The starting design is a 65-residue minibinder that lays two helices against its target, an AbiEi antitoxin C-terminal domain-containing protein from Actinomycetes. All the structures and binding effects described here are computed, and none has been measured.

Target sequence: MEKDATSQPTRHSGVPPELARMPMRTFTARNAAAFYSYPHQRLSKLTARGLLHRPAHGYYTVVPLDHLDRRWLPGLEATAAGIATAVFDADHAVLMGISAARVHGAIPRALAVAVVAVPRQRAALRLTDRDAIVRFVTRDTDNLDAETISTELGSTLVTTPEQTVLDLAHRPDLGDSATDVPTAVRTLYRRCDPEQLDRLAHAQRLRAALDRVMGMLEYP

Starting design: MSADERARILELRRRLNRLNRRYLEERGPELGRALRIRILRAAQRGLTPDEFEEFYRELERLVDA

The predicted pose of the binder on its target:
Amino acid sequence: MEKDATSQPTRHSGVPPELARMPMRTFTARNAAAFYSYPHQRLSKLTARGLLHRPAHGYYTVVPLDHLDRRWLPGLEATAAGIATAVFDADHAVLMGISAARVHGAIPRALAVAVVAVPRQRAALRLTDRDAIVRFVTRDTDNLDAETISTELGSTLVTTPEQTVLDLAHRPDLGDSATDVPTAVRTLYRRCDPEQLDRLAHAQRLRAALDRVMGMLEYP
Amino acid sequence: MSADERARILELRRRLNRLNRRYLEERGPELGRALRIRILRAAQRGLTPDEFEEFYRELERLVDA
């Protein structure tokens, strides 16, 4: 059993640089096995010391240095993107739907479901740090209209405002926030290029979704 | 990192996203996606603001060529 490292300033007393530099500060217990003979015991100790945060079973987030002296709970969307990045990779984990709307500033409230586009099927994940779920949506992630956005965990991909409004109109129930969808669409539309919307709707066979977007712009 | 440095990185990120949109429009989805991946990888490396500025200039030359 490894000795408690709290008594000595050694390379084994903290988070290895390789884990600390993982995309979105997020890694799995499998990643940690490269550094520890008994990774579950070591990760539990680092979590208890406040060096790691555990958003879900089997996932760990490296606490930023400027948050070590206080309570820290990363945002739901950043957490979800980090988990998806650890499972798939940074290039194929894309915040979408209501989560994209949230990070684009179109949803003024905290959500209980995060939605991430991924290349392969994955069951929804219940978080352990809060009453929330990460839903993974199988998509052709290479062909999503996406851009880089900064989060408190690092940079990740998010669907553009154009892709986001089309996805929200196409599957309004996906994030269990259907009542928020029309207002989010109206807010995001002000940032959309109408020509890009037309190109995406044609290329992705989302013309019915675009019609629903235009209907949502009419004030009821 | 200072507030000024964070603001500078955020501005450079916005400029990179615009550059990528231009590249996608001019050269198509495969090349646009490849540039998106380069931008994401650079953003995740933890570059300084000066390094980000140099990266932006490099990509601007590529897109404008």
């Amino acid at each position: 059993m490894e000795k408690d490292a709290t008594s000595q300033p050694t390379r084994h007393s903290g988070v290895p640089p390789e884990l600390a530099r993982m995309p979105m500060r997020t890694f799995t217990a499998r990643n940690a096995a490269a550094f520890y003979s008994y990774p579950h015991q070591r990760l539990s100790k680092l979590t208890a010391r406040g060096l790691l945060h555990r958003p879900a079973h089997g996932y760990y987030t490296v606490v930023p240095l400027d948050h070590l002296d206080r309570r820290w709970l990363p945002g739901l969307e950043a957490t979800a993107a980090g988990i998806a990045t650890a499972v798939f990779d940074a290039d194929h984990a894309v915040l979408m739907g209501i989560s994209a709307a949230r990070v684009h500033g179109a949803i003024p409230r905290a959500l209980a479901v995060a939605v991430v586009a991924v290349p392969r099927q994955r069951a929804a994940l219940r978080l352990t740090d809060r009453d929330a779920i990460v839903r993974f949506v199988t998509r052709d992630t290479d062909n999503l209209d996406a851009e880089t956005i900064s989060t408190e965990l690092g940079s990740t991909l998010v669907t553009t405002p154009e892709q986001t409004v089309l996805d929200l109109a196409h599957r309004p129930d996906l994030g269990d926030s259907a009542t928020d969808v029309p207002t989010a669409v109206r807010t995001l539309y002000r940032r959309c290029d109408p020509e890009q919307l037309d190109r995406l709707a044609h290329a992705q066979r989302l013309r019915a979704a675009l019609d629903r977007v235009m209907g949502m712009l009419e004030y009821p | 990192m200072s507030a000024d440095e964070r603001a500078r990185i955020l501005e450079l990120r916005r400029r990179l996203n615009r550059l990528n949109r231009r590249y996608l429009e001019e050269r198509g989805p495969e090349l646009g996606r490849a540039l998106r991946i380069r931008i994401l990888r650079a953003a995740q490396r933890g570059l300084t603001p000066d390094e980000f500025e140099e990266f932006y200039r490099e990509l601007e030359r590529l897109v404008d060529a």

On the binder's first helix, Arg13 and Asn17 hydrogen-bond to the backbone of Thr148 in a target strand, while Arg21 and Glu25 form salt bridges with target Glu162 and Arg199. On the second helix, Arg36 and Gln44 hydrogen-bond to the target backbone at Leu144 and Ser155. Between them, binder Leu40 rests against target Ala90 and the strand from Ser155 to Leu157, and binder Arg41 pairs with target Asp91. Each variant edits the binder and is compared with the working design, meaning the best one so far.

We begin with Ile37→Thr, on the second helix, where the isoleucine lies against target Asp91. Next to the starting design, this variant is predicted to bind far worse. It cannot be placed on the target with confidence, so there are no new contacts to read. Possibly the smaller, more polar threonine gives the helix too little packing surface.

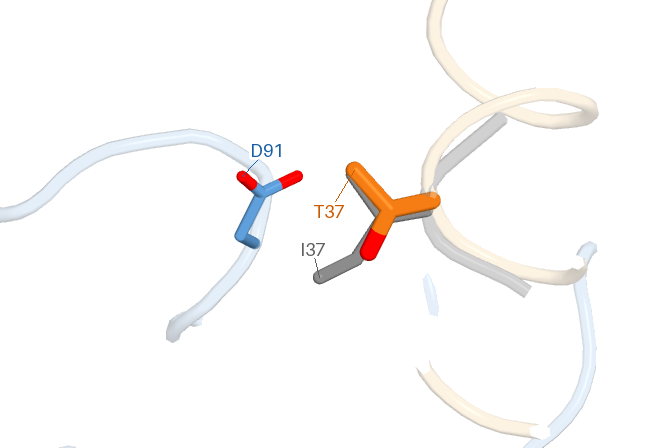
Ile37→Thr beside target Asp91, with the variant laid onto the earlier pose, the old side chain in gray, the new one in orange and the target residue in blue. Each close-up shows one of several predicted models, with close polar atoms joined by dashes; a bond that most other predictions lack is treated as absent in the text.

Leu24→Arg replaces a first-helix leucine that has no lasting contact with the target. Predicted recognition is greatly improved, and this variant becomes the working design. The arginine only grazes target Asp142 and Asn143, which hardly explains so large a gain. A charged side chain may simply suit these polar surroundings better than a hydrophobic one.

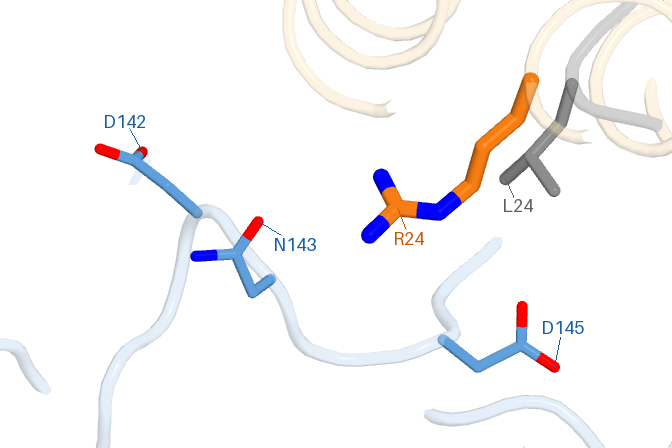
Leu24→Arg with target Asp142, Asn143 and Asp145.

Now consider Glu25→Asp, which shortens the neighbouring residue that pairs with target Arg199. Computed binding is enhanced, and the edit is carried forward. Asp25 keeps the salt bridge, although it sits near the like charge of target Asp193. Binder Arg24 now pairs with target Asp145 and leans on Gln196, while binder Arg21 trades target Glu162 for Glu147. The benefit plausibly comes from this rearranged network.

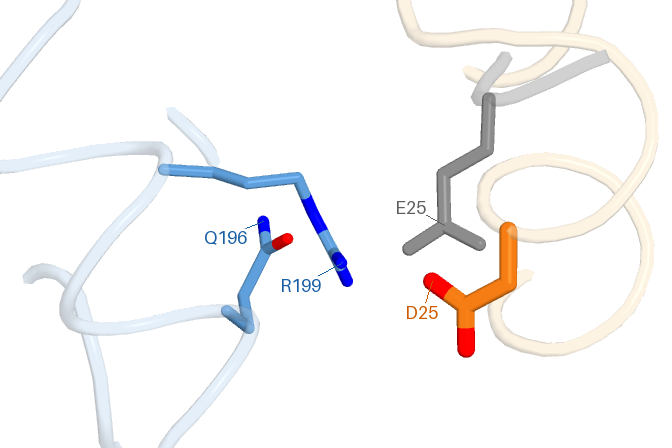
Glu25→Asp with target Gln196 and Arg199.

Arg24→Met puts an uncharged side chain where the arginine meets target Asp145 and Gln196. The modelled complex is much looser, so arginine stays. Methionine finds no steady partner, and binder Arg21 swings back from target Glu147 to Glu162. As with the original leucine, a hydrophobic residue seems ill suited to this polar patch.

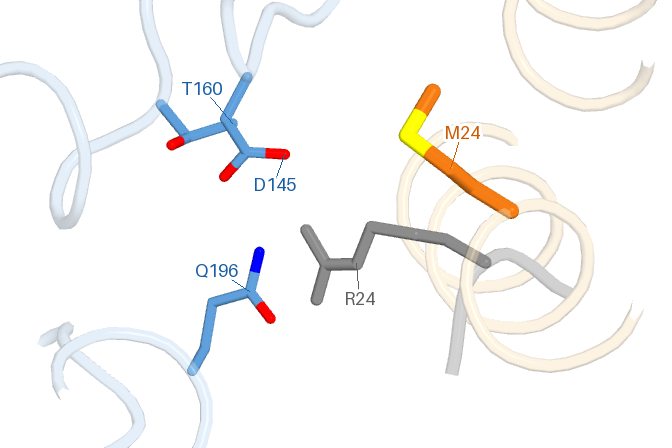
Arg24→Met with target Asp145, Thr160 and Gln196.

Gln44→Lys alters the second-helix residue that hydrogen-bonds to the backbone of target Ser155. With it applied, binding is expected to fall sharply, and glutamine is retained. No reliable bound arrangement emerges. One possible reason is that a neutral amide, able to both donate and accept hydrogen bonds, matches exposed backbone better than a charged amine does.

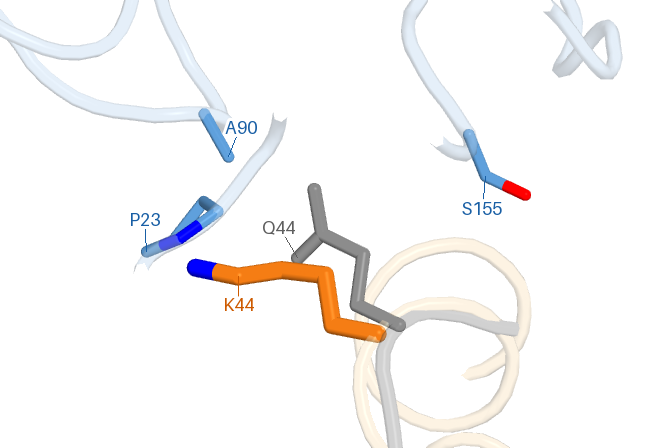
Gln44→Lys, laid onto the earlier pose, with target Pro23, Ala90 and Ser155.

Arg33→Lys exchanges one positive residue for another on the second helix, where the arginine lies against target Asp142 and hydrogen-bonds to its backbone. Compared with the working design, the variant is predicted to bind worse and is set aside. Lysine still touches Asp142 and forms a salt bridge with it, but the backbone bond goes, as do contacts from binder Asn17, Ile39 and Leu40 to target Thr148. Charge alone apparently does not replace arginine's hydrogen-bonding geometry.

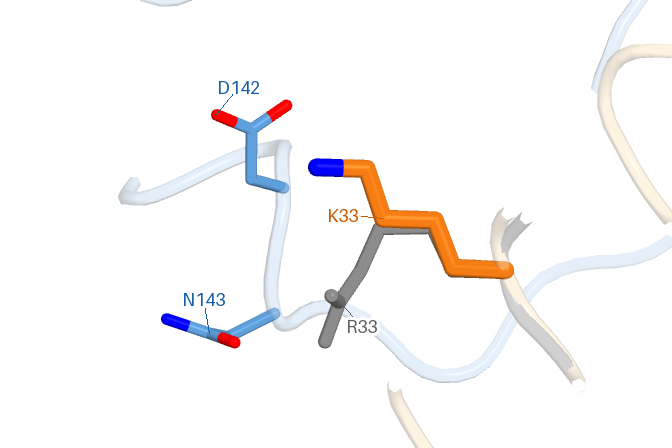
Arg33→Lys with target Asp142 and Asn143.

Leu40→His changes a residue that, in the working design, nestles among target Ala90, Thr148, Ser155, Thr156 and Leu157. Predicted recognition is far poorer. Histidine hydrogen-bonds to the backbone of Ala90 but packs against only Thr156 and Leu157, and binder Ile37 loses touch with target Asp91. The new bond probably cannot repay the lost packing.

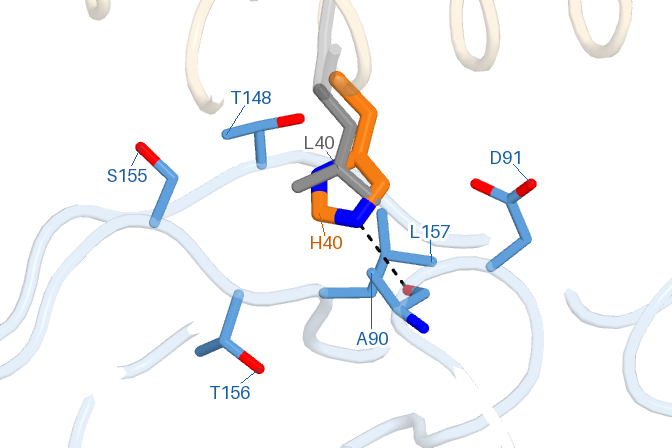
Leu40→His with target Ala90, Asp91, Thr148 and Ser155 to Leu157.

Next comes Leu40→Met, which offers the same target patch a flexible, unbranched hydrophobic chain. Computed binding is greatly diminished. Methionine keeps most of leucine's partners but misses target Ser155, and binder Ile39 parts from target Thr148. These modest changes suggest that shape matters here as well as hydrophobicity.

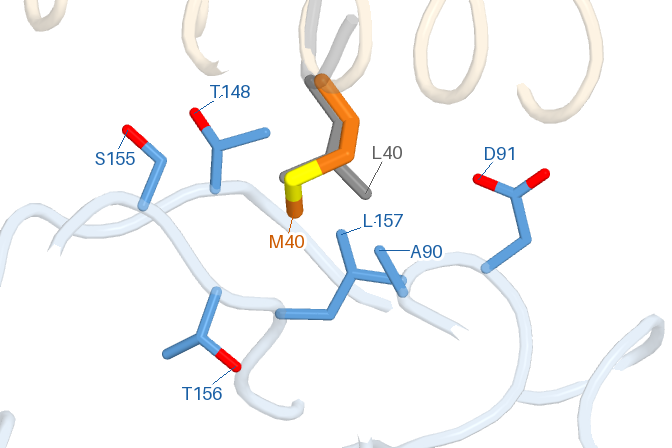
Leu40→Met with target Ala90, Asp91, Thr148 and Ser155 to Leu157.

Leu40→Phe sets an aromatic ring in the leucine's place against target Ala90 and the adjoining strands. The modelled complex is much looser, and leucine remains. Phenylalanine reaches all the same target residues, though binder Asn17 and Ile39 each give up a contact with target Thr148. The bulky ring may nudge its neighbours out of place: touching the same residues does not guarantee the same fit.

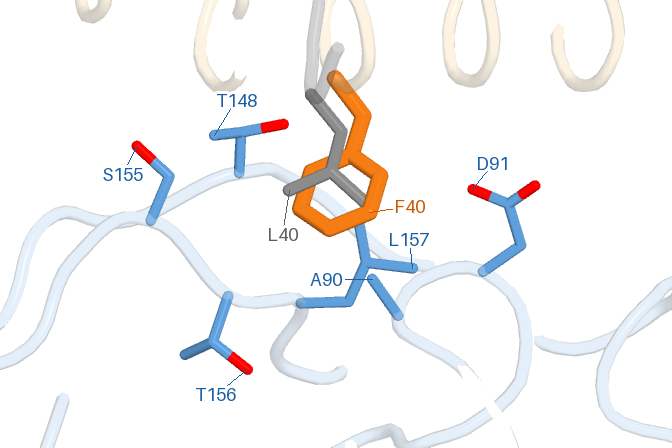
Leu40→Phe with target Ala90, Asp91, Thr148 and Ser155 to Leu157.

Arg13→Ile returns us to the first helix, where the arginine now hydrogen-bonds to target Ser150 and Ser155. With this edit, binding is expected to strengthen, and Ile13 joins Arg24 and Asp25 in the working design. Isoleucine gives up those bonds and packs against target Thr148, which in turn loses contacts with binder Asn17, Ile39 and Leu40. A compact nonpolar contact may be worth more than hydrogen bonds that require fixing a long side chain in place and displacing water.

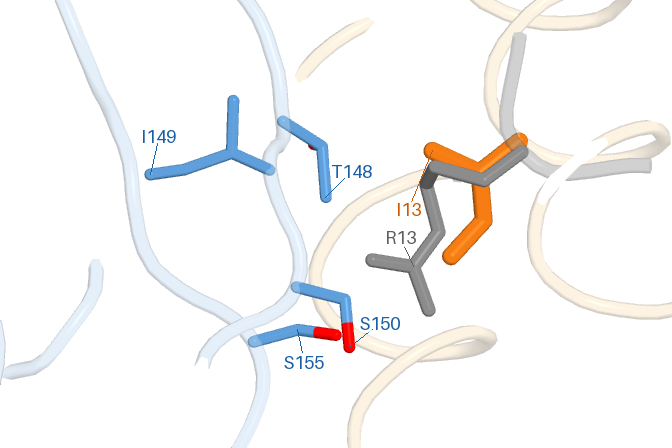
Arg13→Ile with target Thr148, Ile149, Ser150 and Ser155.

Asn17→Glu lies one helical turn along, where the asparagine rests on target Glu147 and still hydrogen-bonds to the backbone of Thr148. Against the working design, the variant is predicted to bind worse and is dropped. Glutamate preserves both contacts and adds a hydrogen bond to Thr148, but it brings a negative charge close to Glu147. Repulsion likely outweighs the extra bond.

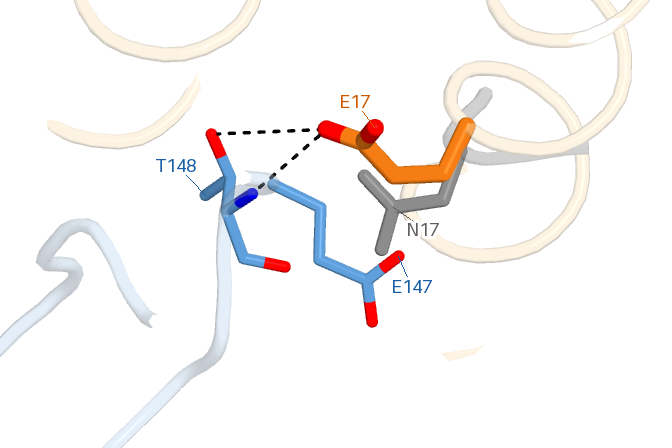
Asn17→Glu with target Glu147 and Thr148.

Leu40→Asp introduces a short acidic residue where leucine covers target Ala90 and Ser155 to Leu157. Predicted recognition is far poorer, and the working design stands. The variant has no dependable placement on the target. Presumably it loses the nonpolar packing and would also pay to strip water from a carboxylate.

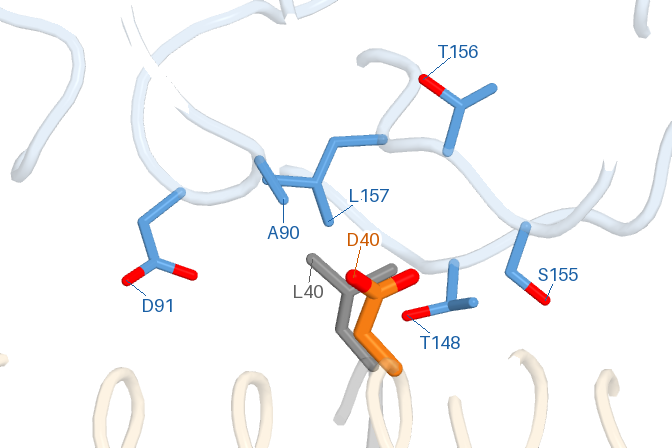
Leu40→Asp, laid onto the earlier pose, with target Ala90, Asp91, Thr148 and Ser155 to Leu157.

Now take Asn17→Ala, which removes the amide that engages target Glu147 and Thr148. Computed binding is greatly diminished, so asparagine is kept. Alanine makes no persistent contact, and the binder sits differently on the target. This suggests that the backbone hydrogen bond, which glutamate could still make, helps hold the first helix in position.

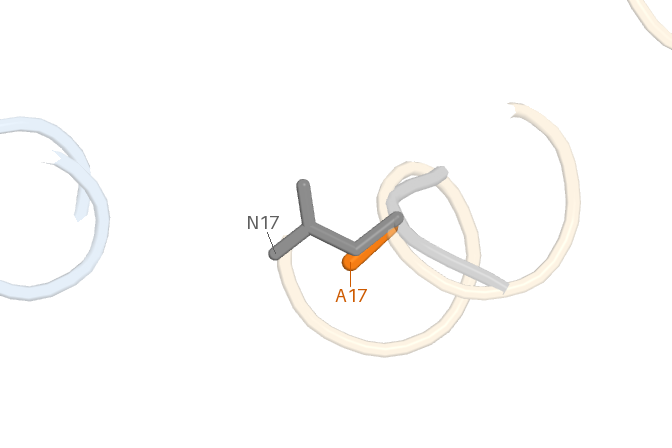
Asn17→Ala, with the old binder laid onto the new pose and no target residue near enough to draw.

Leu40→Ile moves the branch point of the side chain lying on target Ala90 and Ser155 to Leu157. The modelled complex is about as tight as before, and the working design keeps leucine. Isoleucine holds on to the strand but no longer reaches Ala90. Taken with the other variants here, this points to a preference for a branched aliphatic side chain of about leucine's size.

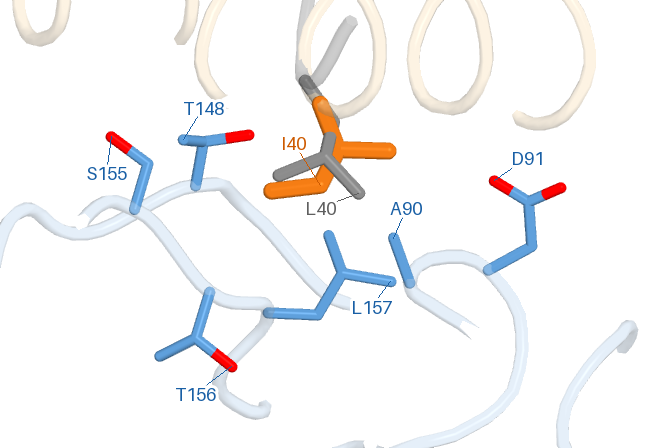
Leu40→Ile with target Ala90, Asp91, Thr148 and Ser155 to Leu157.

Arg24→Glu reverses the charge of the residue that pairs with target Asp145, leans on Gln196 and lies near the like charge of Arg199. With it applied, binding is expected to be roughly maintained, and arginine stays. Glutamate sits close to the negative Asp145, binder Arg21 loses its bridge to target Glu147, and binder Gln44 gains packing against target Ser155. The Asp145 salt bridge therefore looks dispensable. Since arginine and glutamate both serve where leucine and methionine fare poorly, polarity probably matters more than the sign of the charge.

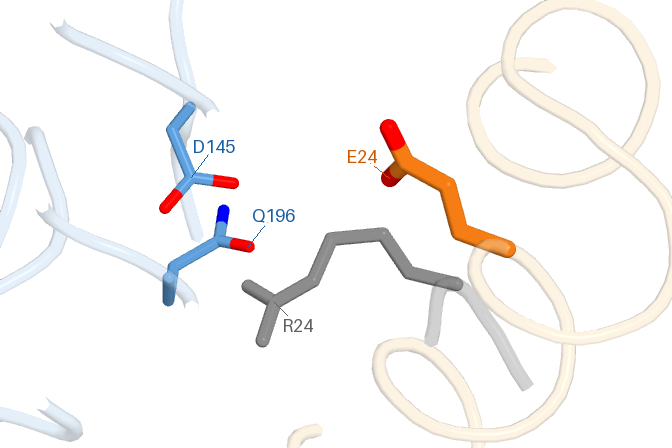
Arg24→Glu with target Asp145 and Gln196.

The best design overall carries Arg13→Ile/Leu24→Arg/Glu25→Asp. It is predicted to bind far better than the starting design, and its interface is modelled with confidence.

Final design: MSADERARILELIRRLNRLNRRYRDERGPELGRALRIRILRAAQRGLTPDEFEEFYRELERLVDA

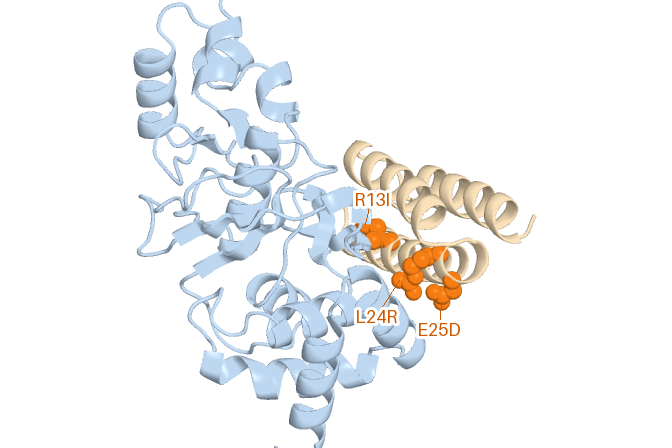
The whole final complex, with the target in pale blue, the binder in pale orange and the side chains from Arg13→Ile/Leu24→Arg/Glu25→Asp as orange spheres.

For this target, the predictions favor a binder that combines compact nonpolar packing with hydrogen bonds to the target's backbone. The packing comes from isoleucine at binder positions 13 and 37 and leucine or isoleucine at 40. Binder Asn17 and Gln44 supply neutral amides for the backbone of target Thr148 and Ser155, and arginine is preferred to lysine at 33. Along the charged part of the site, the predictions favor a side chain of either charge at binder position 24 and aspartate at 25, facing target Arg199. Binder Arg21, Arg36 and Arg41 also make contacts, though no variant tests them.

The choices to avoid, on these predictions, are a hydrophobic residue at 24, glutamate or alanine at 17, threonine at 37, lysine at 44, and an aromatic, unbranched or polar side chain at 40.